# Fitting a minibinder to a nuclear transport factor 2 family protein

A charged lysine in the company of aromatic rings marks the binding site on our target, a nuclear transport factor 2 family protein from Bacteroidota. A 66-residue helical minibinder places its last residue in this pocket, while its second and third helices meet the surface nearby.

Target sequence: MFEQNSQDIQGVIENYFHGIFYGDTVKLASAFHPDCVLYGDINGEPYVKTLTAYLQGVKNRKSPSDLGETFSMQLIGIELLGNNAMVKLHVPMLGFNYYDLLSLTKINGKWLIVNKLFTNIPVVR

Starting binder: SPIAAAAERYAVAIRRAVKDGDAGEAMRLWQEMRRRYEEEYAGGGSDPSVEALLQELLEAVFDMMH

Folding the sequences together gives this model.
Amino acid sequence: MFEQNSQDIQGVIENYFHGIFYGDTVKLASAFHPDCVLYGDINGEPYVKTLTAYLQGVKNRKSPSDLGETFSMQLIGIELLGNNAMVKLHVPMLGFNYYDLLSLTKINGKWLIVNKLFTNIPVVR
Amino acid sequence: SPIAAAAERYAVAIRRAVKDGDAGEAMRLWQEMRRRYEEEYAGGGSDPSVEALLQELLEAVFDMMH
């Protein structure tokens, strides 16, 4: 059912958020297809990493939890199209105001992130 | 060149900010270093050693980002 797919995707996103916030690379890796490539930019600087390189960075850095941050990550929306989904997230952390566009696909009944695209949109008013 | 003379000081400061978990400071310092390099070579030419250091430092900074 469409409601079950939405619930399953939300479960994947919960593992993604938890993995990032606590630096839990086992839980974080569980959300991803192993061949996922991560693209984006940080203040206009192009960012490209393999999943393996990304997870190593997460493991080696101080997590938002280690730095005493309050969890404020939010699922903005899910667009579900058959066995594919696009997910939009707000991920403020580590002094940056990140937004993510995630692509997910269903493989053997399991939803996995196959692409992460993100940027930092500084809060300026 | 002035940026080549400053390069080690930038590297030390950037690596310290990375070690301290200060992602904003690490990125600010890296962008300052890159801006100075670009200004110094705006008329042409390059310094491959400084370019290699800029790339190495950027990868270290990116490891602490998202």

All structures and binding effects here come from computation, not from experiment. Each mutant is made from the baseline, the best design so far, and compared with it. Edits always refer to the binder.

## The binder's tail and first helix

What happens with D63A and M65W? Binder Asp63 forms a salt bridge with target Lys49, and binder Met65 rests against target Ile42 and Phe96.

Result: The mutant underperforms in silico and is set aside. No reliable binding arrangement emerges, so the lost charge and the bulky tryptophan both remain suspects.

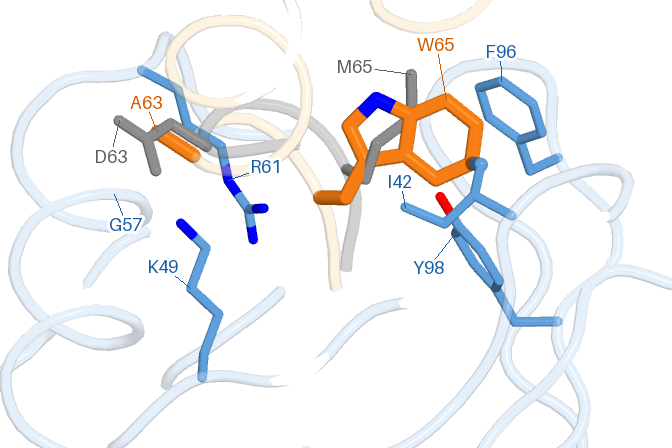
M65W and D63A near target Ile42, Lys49 and Phe96, with old side chains gray, new ones orange and target residues blue. These views use one predicted model apiece and draw its polar contacts as dashes; the description keeps to bonds found in a majority of the models.

Does D20S matter? Binder Asp20, in the first helix, only grazes target Lys62.

Result: Predicted binding is about the same, and the baseline stays. Serine brushes target Lys62 and Leu67, suggesting a peripheral position.

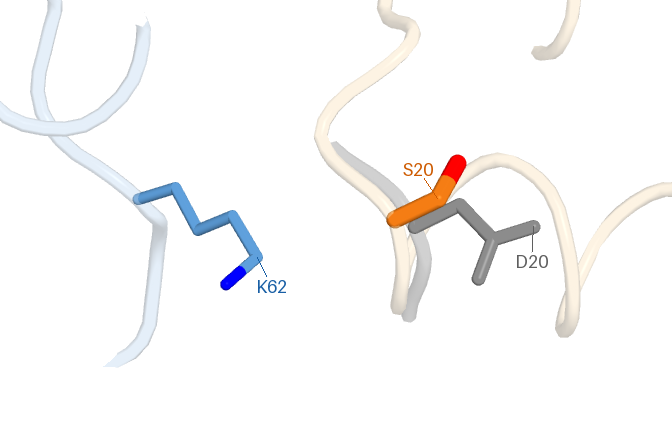
D20S beside target Lys62.

## The pocket and the neighboring strands

How does H66N fare? Binder His66 hydrogen-bonds to target Tyr16, Asp100 and Lys116, nestling against Val91, Met93, Tyr98 and Phe118.

Result: The modelled interface improves, and H66N enters the baseline. Asparagine gives up target Tyr16 and Val91 but keeps the bonds to Asp100 and Lys116, and its backbone gains one to Tyr98. A smaller polar residue may let the chain end settle more comfortably.

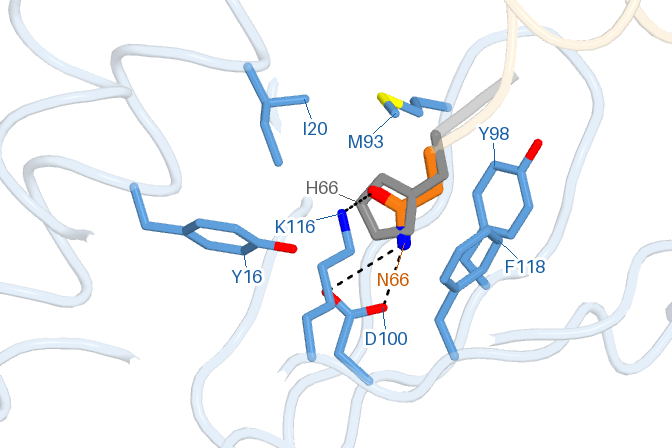
H66N among target Tyr16, Tyr98, Asp100 and Lys116.

What does F62R do? Binder Phe62 lies across target Ile42, Glu45, Pro46 and Tyr47.

Result: The edit is predicted to impair binding. Arginine touches target Tyr47 and hydrogen-bonds to the Pro46 backbone, but no longer covers Ile42 or Glu45. Binder Met27 also loses target Phe96. The new bond probably cannot repay the lost nonpolar contact.

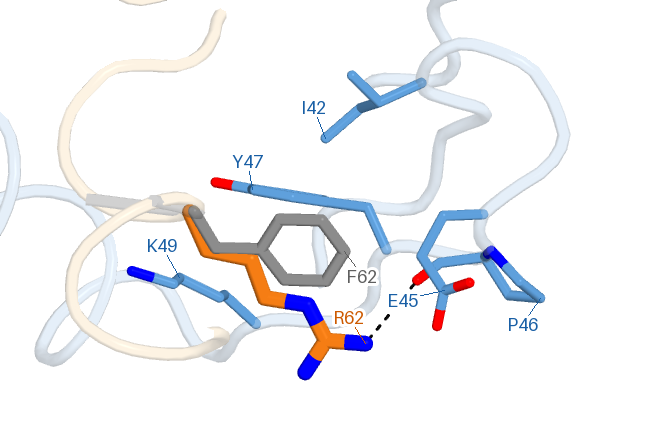
F62R beside target Ile42, Glu45, Pro46 and Tyr47.

What about F62K with N66Y? These replace the ring lying on target Ile42 and Tyr47 and the asparagine bonded to target Asp100 and Lys116.

Result: This mutant underperforms badly in silico, with no dependable placement on the target. Tyrosine may crowd the pocket and lysine may suit the nonpolar patch poorly, but their effects cannot be separated.

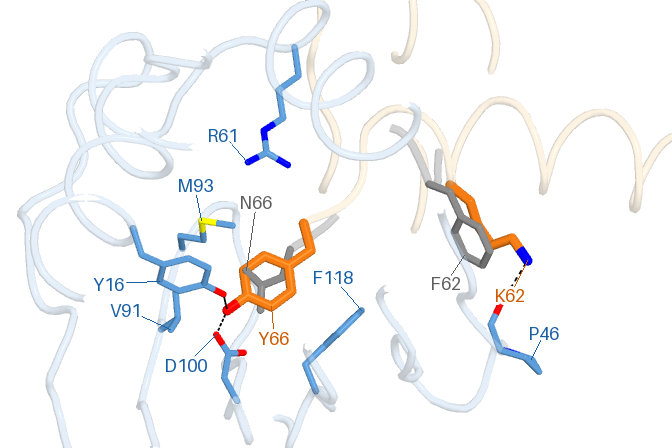
N66Y and F62K with target Tyr16, Pro46, Asp100 and Phe118.

How do W30F and N66H compare with the baseline? Binder Trp30 leans on target Glu45, while binder Asn66 has its backbone bond to target Tyr98.

Result: The modelled interface deteriorates. Phenylalanine hardly reaches target Glu45, and histidine regains target Tyr16 but loses the Tyr98 bond. The return to histidine could explain the decline by itself.

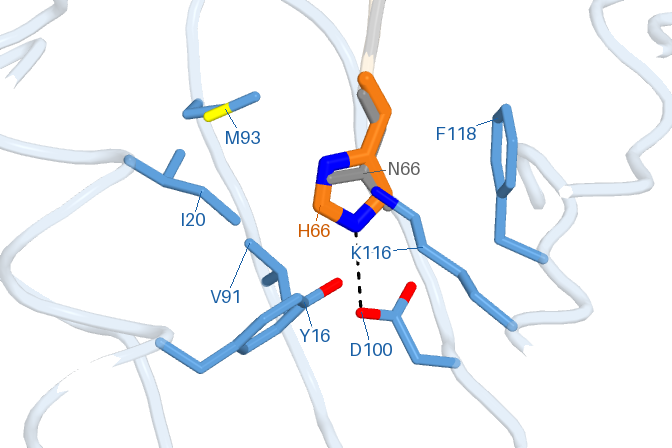
N66H among target Tyr16, Asp100, Lys116 and Phe118.

What follows from K19Q and N66M? Binder Lys19 skims target Lys62, whereas binder Asn66 bonds to the pocket's charged pair, target Asp100 and Lys116.

Result: The edits are predicted to impair binding severely, and the binder's position becomes uncertain. Methionine cannot replace asparagine's side-chain hydrogen bonds, making it the likelier cause, though it is not tested alone.

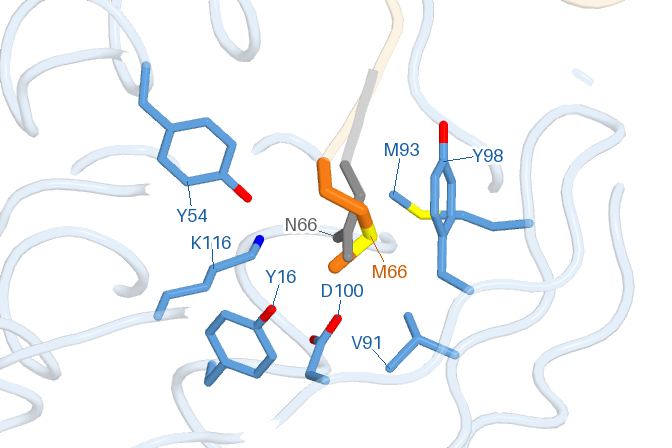
N66M among target Tyr54, Tyr98, Asp100 and Lys116.

Where do M27S and F62Y lead? Binder Met27 contacts target Ile42, Glu45 and Phe96, sharing the first two with binder Phe62.

Result: In silico, the pair underperforms. Tyrosine keeps the ring's contacts and adds hydrogen bonds to the backbone of target Glu45 and Pro46. Serine, however, scarcely reaches target Ile42 and Phe96, and binder Gln31 loses its bond to target Asn43. Those losses may outweigh anything tyrosine offers.

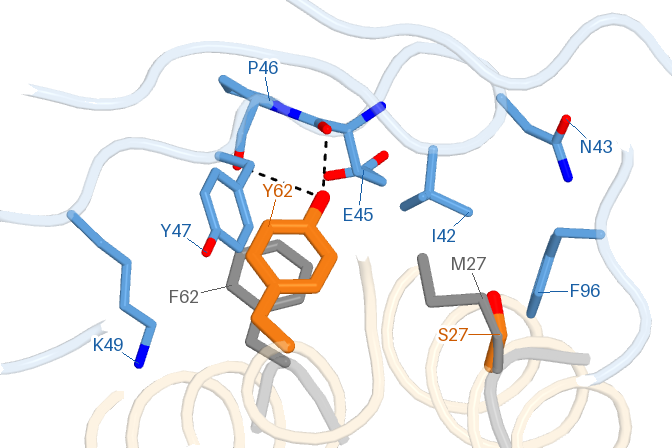
F62Y and M27S near target Ile42, Glu45, Pro46 and Phe96.

What is the effect of A52R with N66H? Binder Ala52 has no lasting target contact, and binder Asn66 holds target Asp100 and Lys116.

Result: The combination is predicted to impair binding. Arginine finds no steady partner, while histidine again lacks the backbone bond to target Tyr98. This fits the earlier preference for asparagine.

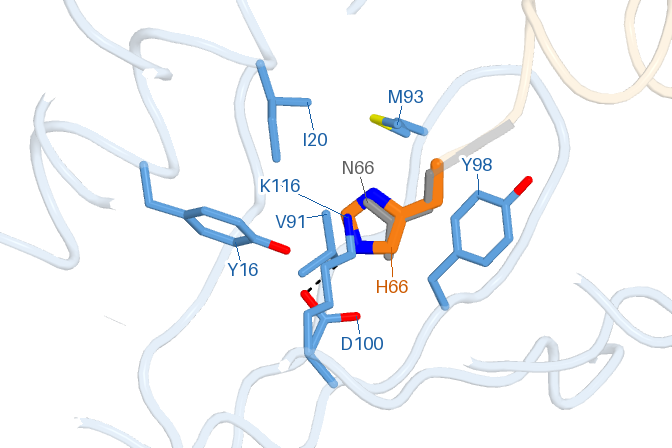
N66H with target Tyr16, Met93, Tyr98 and Asp100.

How does the tail respond to M65I and N66W? Binder Met65 touches target Ile42 and Phe96, next to binder Asn66 in the pocket.

Result: The modelled interface deteriorates sharply, leaving no trustworthy structure to inspect. Tryptophan is plausibly too large, although branched isoleucine could also disturb the tail. The baseline still carries only H66N.

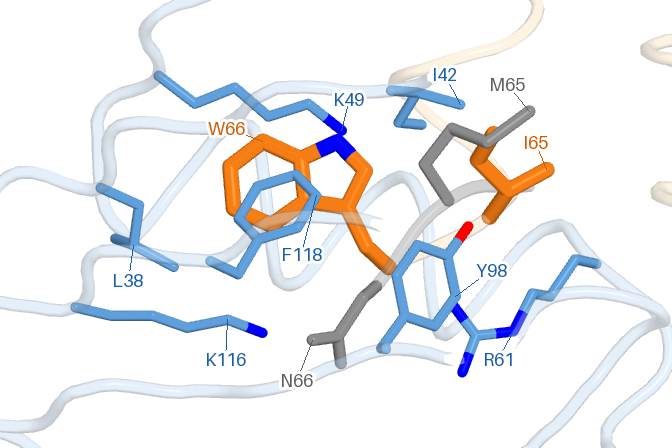
N66W and M65I near target Ile42, Tyr98, Lys116 and Phe118.

## Target Glu45 and the flanking loops

What do R34K and L58K change? Binder Arg34 forms a salt bridge with target Glu45, which binder Leu58 only brushes.

Result: The mutant outperforms the baseline in silico, and both edits carry forward. Binder Lys34 keeps the bridge and also nestles against target Glu45, while binder Lys58 makes no steady contact. Binder Gln31 gains a hydrogen bond to that glutamate as binder Met27 loses touch with it. A better fit around the acid may be responsible, but neither edit is isolated.

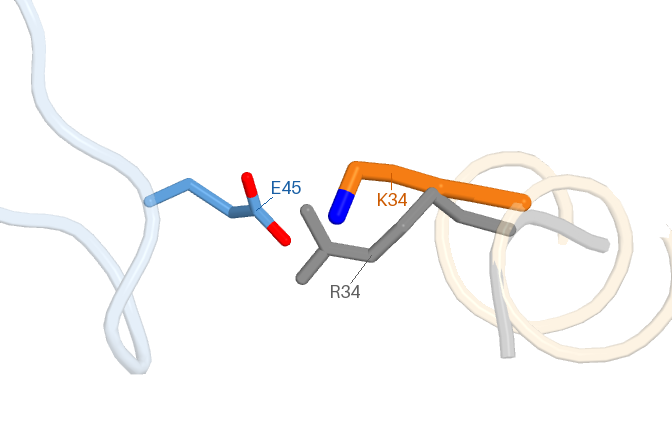
R34K beside target Glu45.

What comes of A23Y and G24K? Binder Ala23 sits against target Phe96, and binder Gly24 lightly touches target Leu94 and Phe96.

Result: The pair is predicted to improve binding and joins the baseline. Tyrosine lies against target Arg61 and Leu94 and hydrogen-bonds to the Lys62 backbone, while lysine meets target Gly95. Together, the longer side chains seem to engage loops that were largely out of reach.

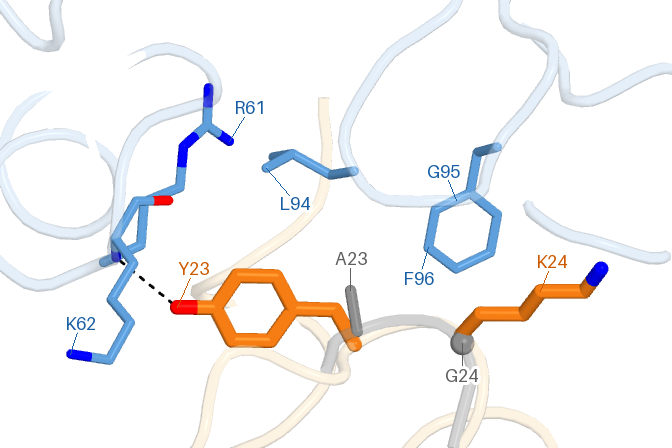
A23Y and G24K near target Arg61, Lys62, Leu94 and Gly95.

How does F62L perform? In this baseline, binder Phe62 covers target Ile42, Glu45 and Tyr47.

Result: It roughly ties in silico, so phenylalanine stays. Leucine touches the patch only lightly, and binder Lys58 picks up a salt bridge to target Glu45. Given the arginine result, nonpolar character may matter more here than the ring itself.

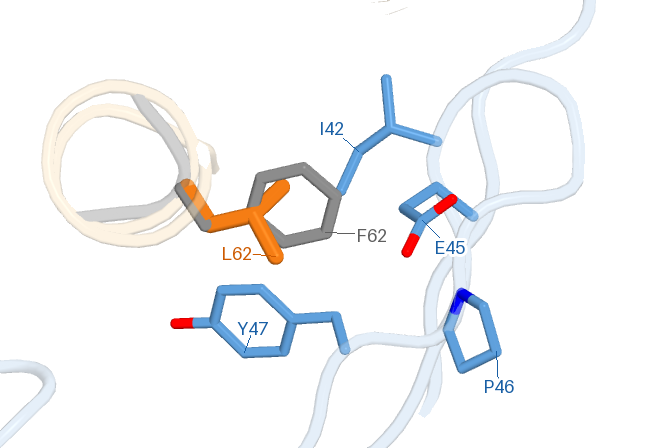
F62L beside target Ile42, Glu45, Pro46 and Tyr47.

What happens when G21L accompanies K34E? Binder Gly21 grazes target Lys62 and Leu67, and binder Lys34 pairs with target Glu45.

Result: The modelled interface deteriorates greatly. Leucine settles against target Lys62, but the new glutamate puts a negative charge beside target Glu45. Repulsion is a likely cause, though replacing a flexible loop glycine may contribute, and nearby binder Tyr23 loses target Arg61.

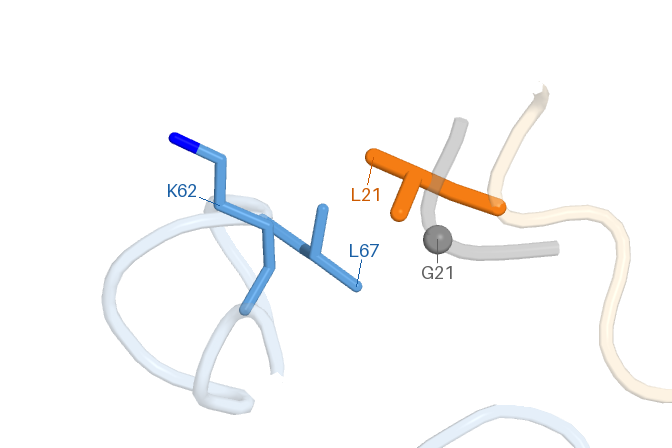
G21L near target Lys62 and Leu67.

## Around the tail and along the second helix

Do Q31L and N66S shift the balance? Binder Gln31 hydrogen-bonds to target Asn43, and binder Asn66 to target Asp100 and Lys116.

Result: Predicted binding holds about level, and neither edit is kept. Leucine trades hydrogen bonds for close contact with target Asn43 and Glu45. Serine loses target Asp100 but still bonds to Lys116 and, through its backbone, to Tyr54, Arg61 and Tyr98. Another small polar residue thus appears acceptable, at least in this pairing.

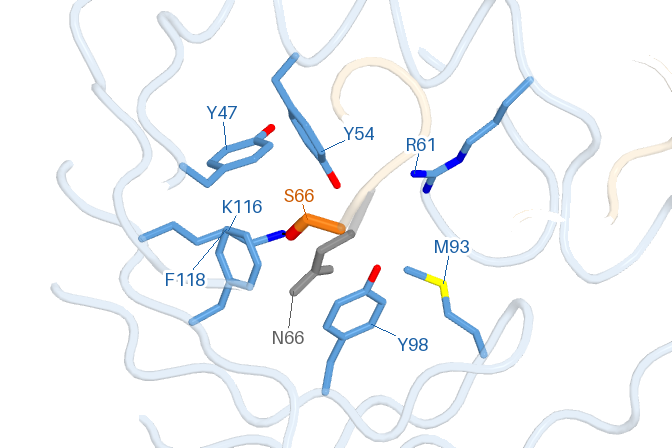
N66S among target Tyr54, Arg61, Tyr98 and Lys116.

And K19R with M65K? Binder Lys19 skims target Lys62, while binder Met65 now rests on target Ile42, Tyr47 and Phe96.

Result: The mutant underperforms by a wide margin in silico. Arginine remains peripheral. The new lysine keeps target Ile42 and Tyr47 but loses Phe96, and binder Asn66 sits less snugly against target Lys116. Placing a charge among nonpolar groups is the probable cost.

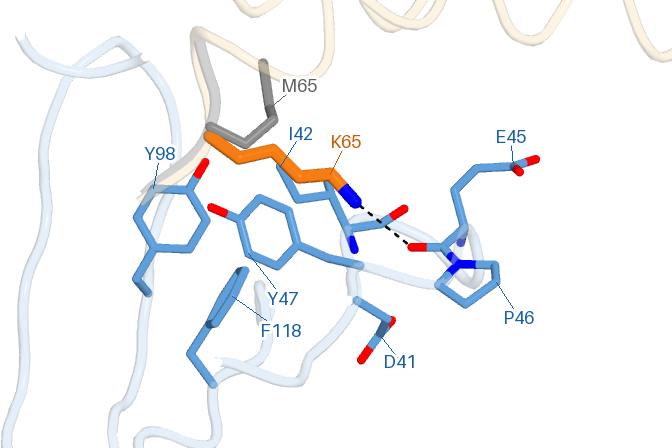
M65K near target Ile42, Tyr47 and Tyr98.

How do D20M and D63Y play out? Binder Asp20 brushes target Lys62 and Leu67, and binder Asp63 forms the salt bridge to target Lys49.

Result: These edits are predicted to impair binding. Methionine stays at the margin. Tyrosine reaches target Gln56, Gly57 and Asn60, hydrogen-bonding to the last, and a backbone bond to Lys49 replaces the bridge. The extra contacts apparently do not make up for the charge pair.

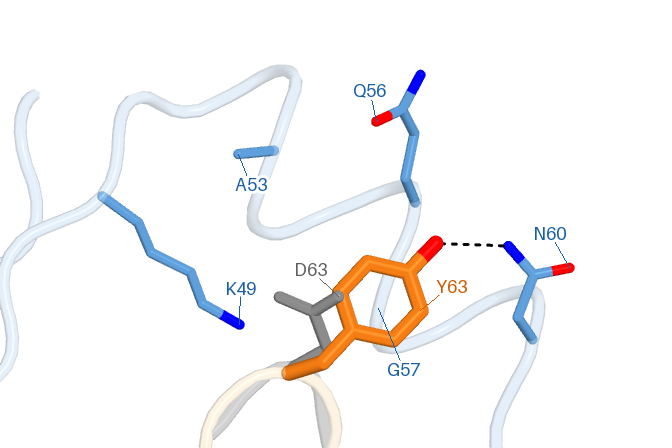
D63Y beside target Lys49, Gln56, Gly57 and Asn60.

What do K34A and E59W bring? Binder Lys34 bridges to target Glu45, whereas binder Glu59 has no regular target partner.

Result: The modelled interface deteriorates. Neither new side chain holds a target contact, and binder Asp63 loses its bridge to target Lys49. Binder Lys58 now pairs with target Glu45, but seemingly cannot offset the losses.

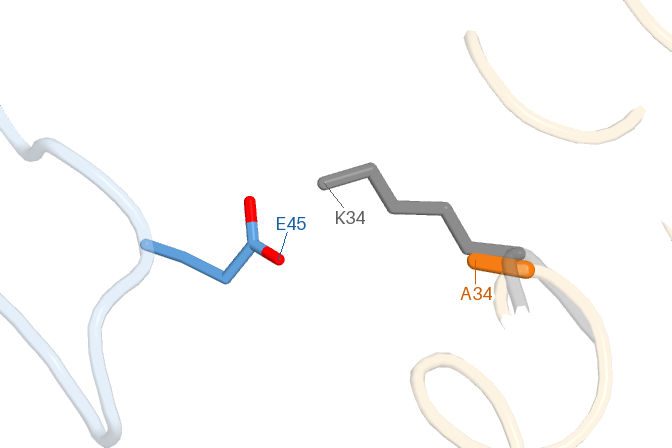
K34A beside target Glu45.

Does K24R make a difference? Binder Lys24 lies against target Gly95.

Result: The predicted effect is negligible, so lysine stays. Arginine meets the same glycine, suggesting that either long, basic side chain can serve.

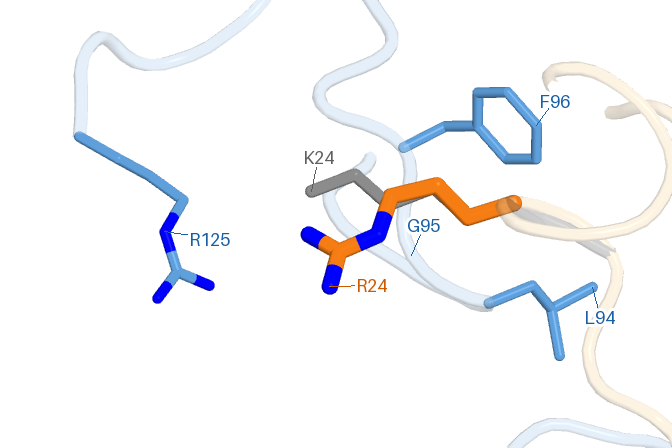
K24R near target Leu94, Gly95 and Phe96.

## The whole interface

The best design in the series carries A23Y, G24K, R34K, L58K and H66N. It far outperforms the start in silico, and its interface is predicted with confidence.

Final binder: SPIAAAAERYAVAIRRAVKDGDYKEAMRLWQEMKRRYEEEYAGGGSDPSVEALLQELKEAVFDMMN

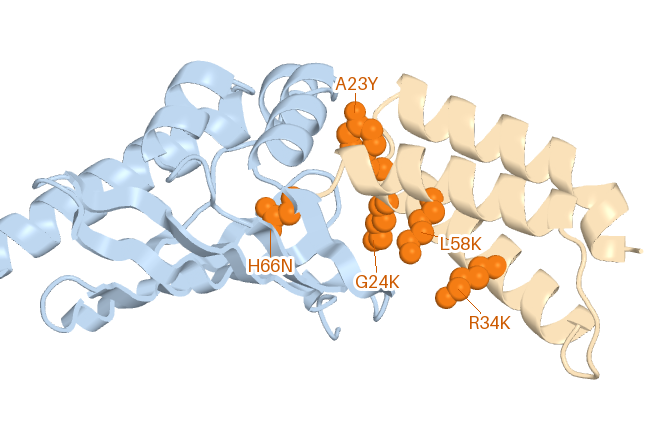
The final complex, with the target pale blue, the binder pale orange and side chains that differ from the start as orange spheres.

At the tail, the predictions favor a small polar residue at binder position 66, with asparagine bonding to target Asp100 and Lys116. Around it, they favor nonpolar side chains over target Ile42, Tyr47 and Phe96: methionine at binder positions 27 and 65, and phenylalanine or leucine at 62.

They also favor complementary charges, with binder Lys34 facing target Glu45 and binder Asp63 facing target Lys49. Binder Trp30 and Gln31 add contacts at target Glu45 and Asn43, and binder Tyr23, together with lysine or arginine at 24, extends the interface onto the target's loops.

The changes to avoid, on these predictions, are bulky residues at binder position 66, positive charge at 62 or 65, a very short side chain at 27, and the loss of either charge pair, above all through an acid at 34. Most of these warnings come from paired edits, so they are less certain for any one position.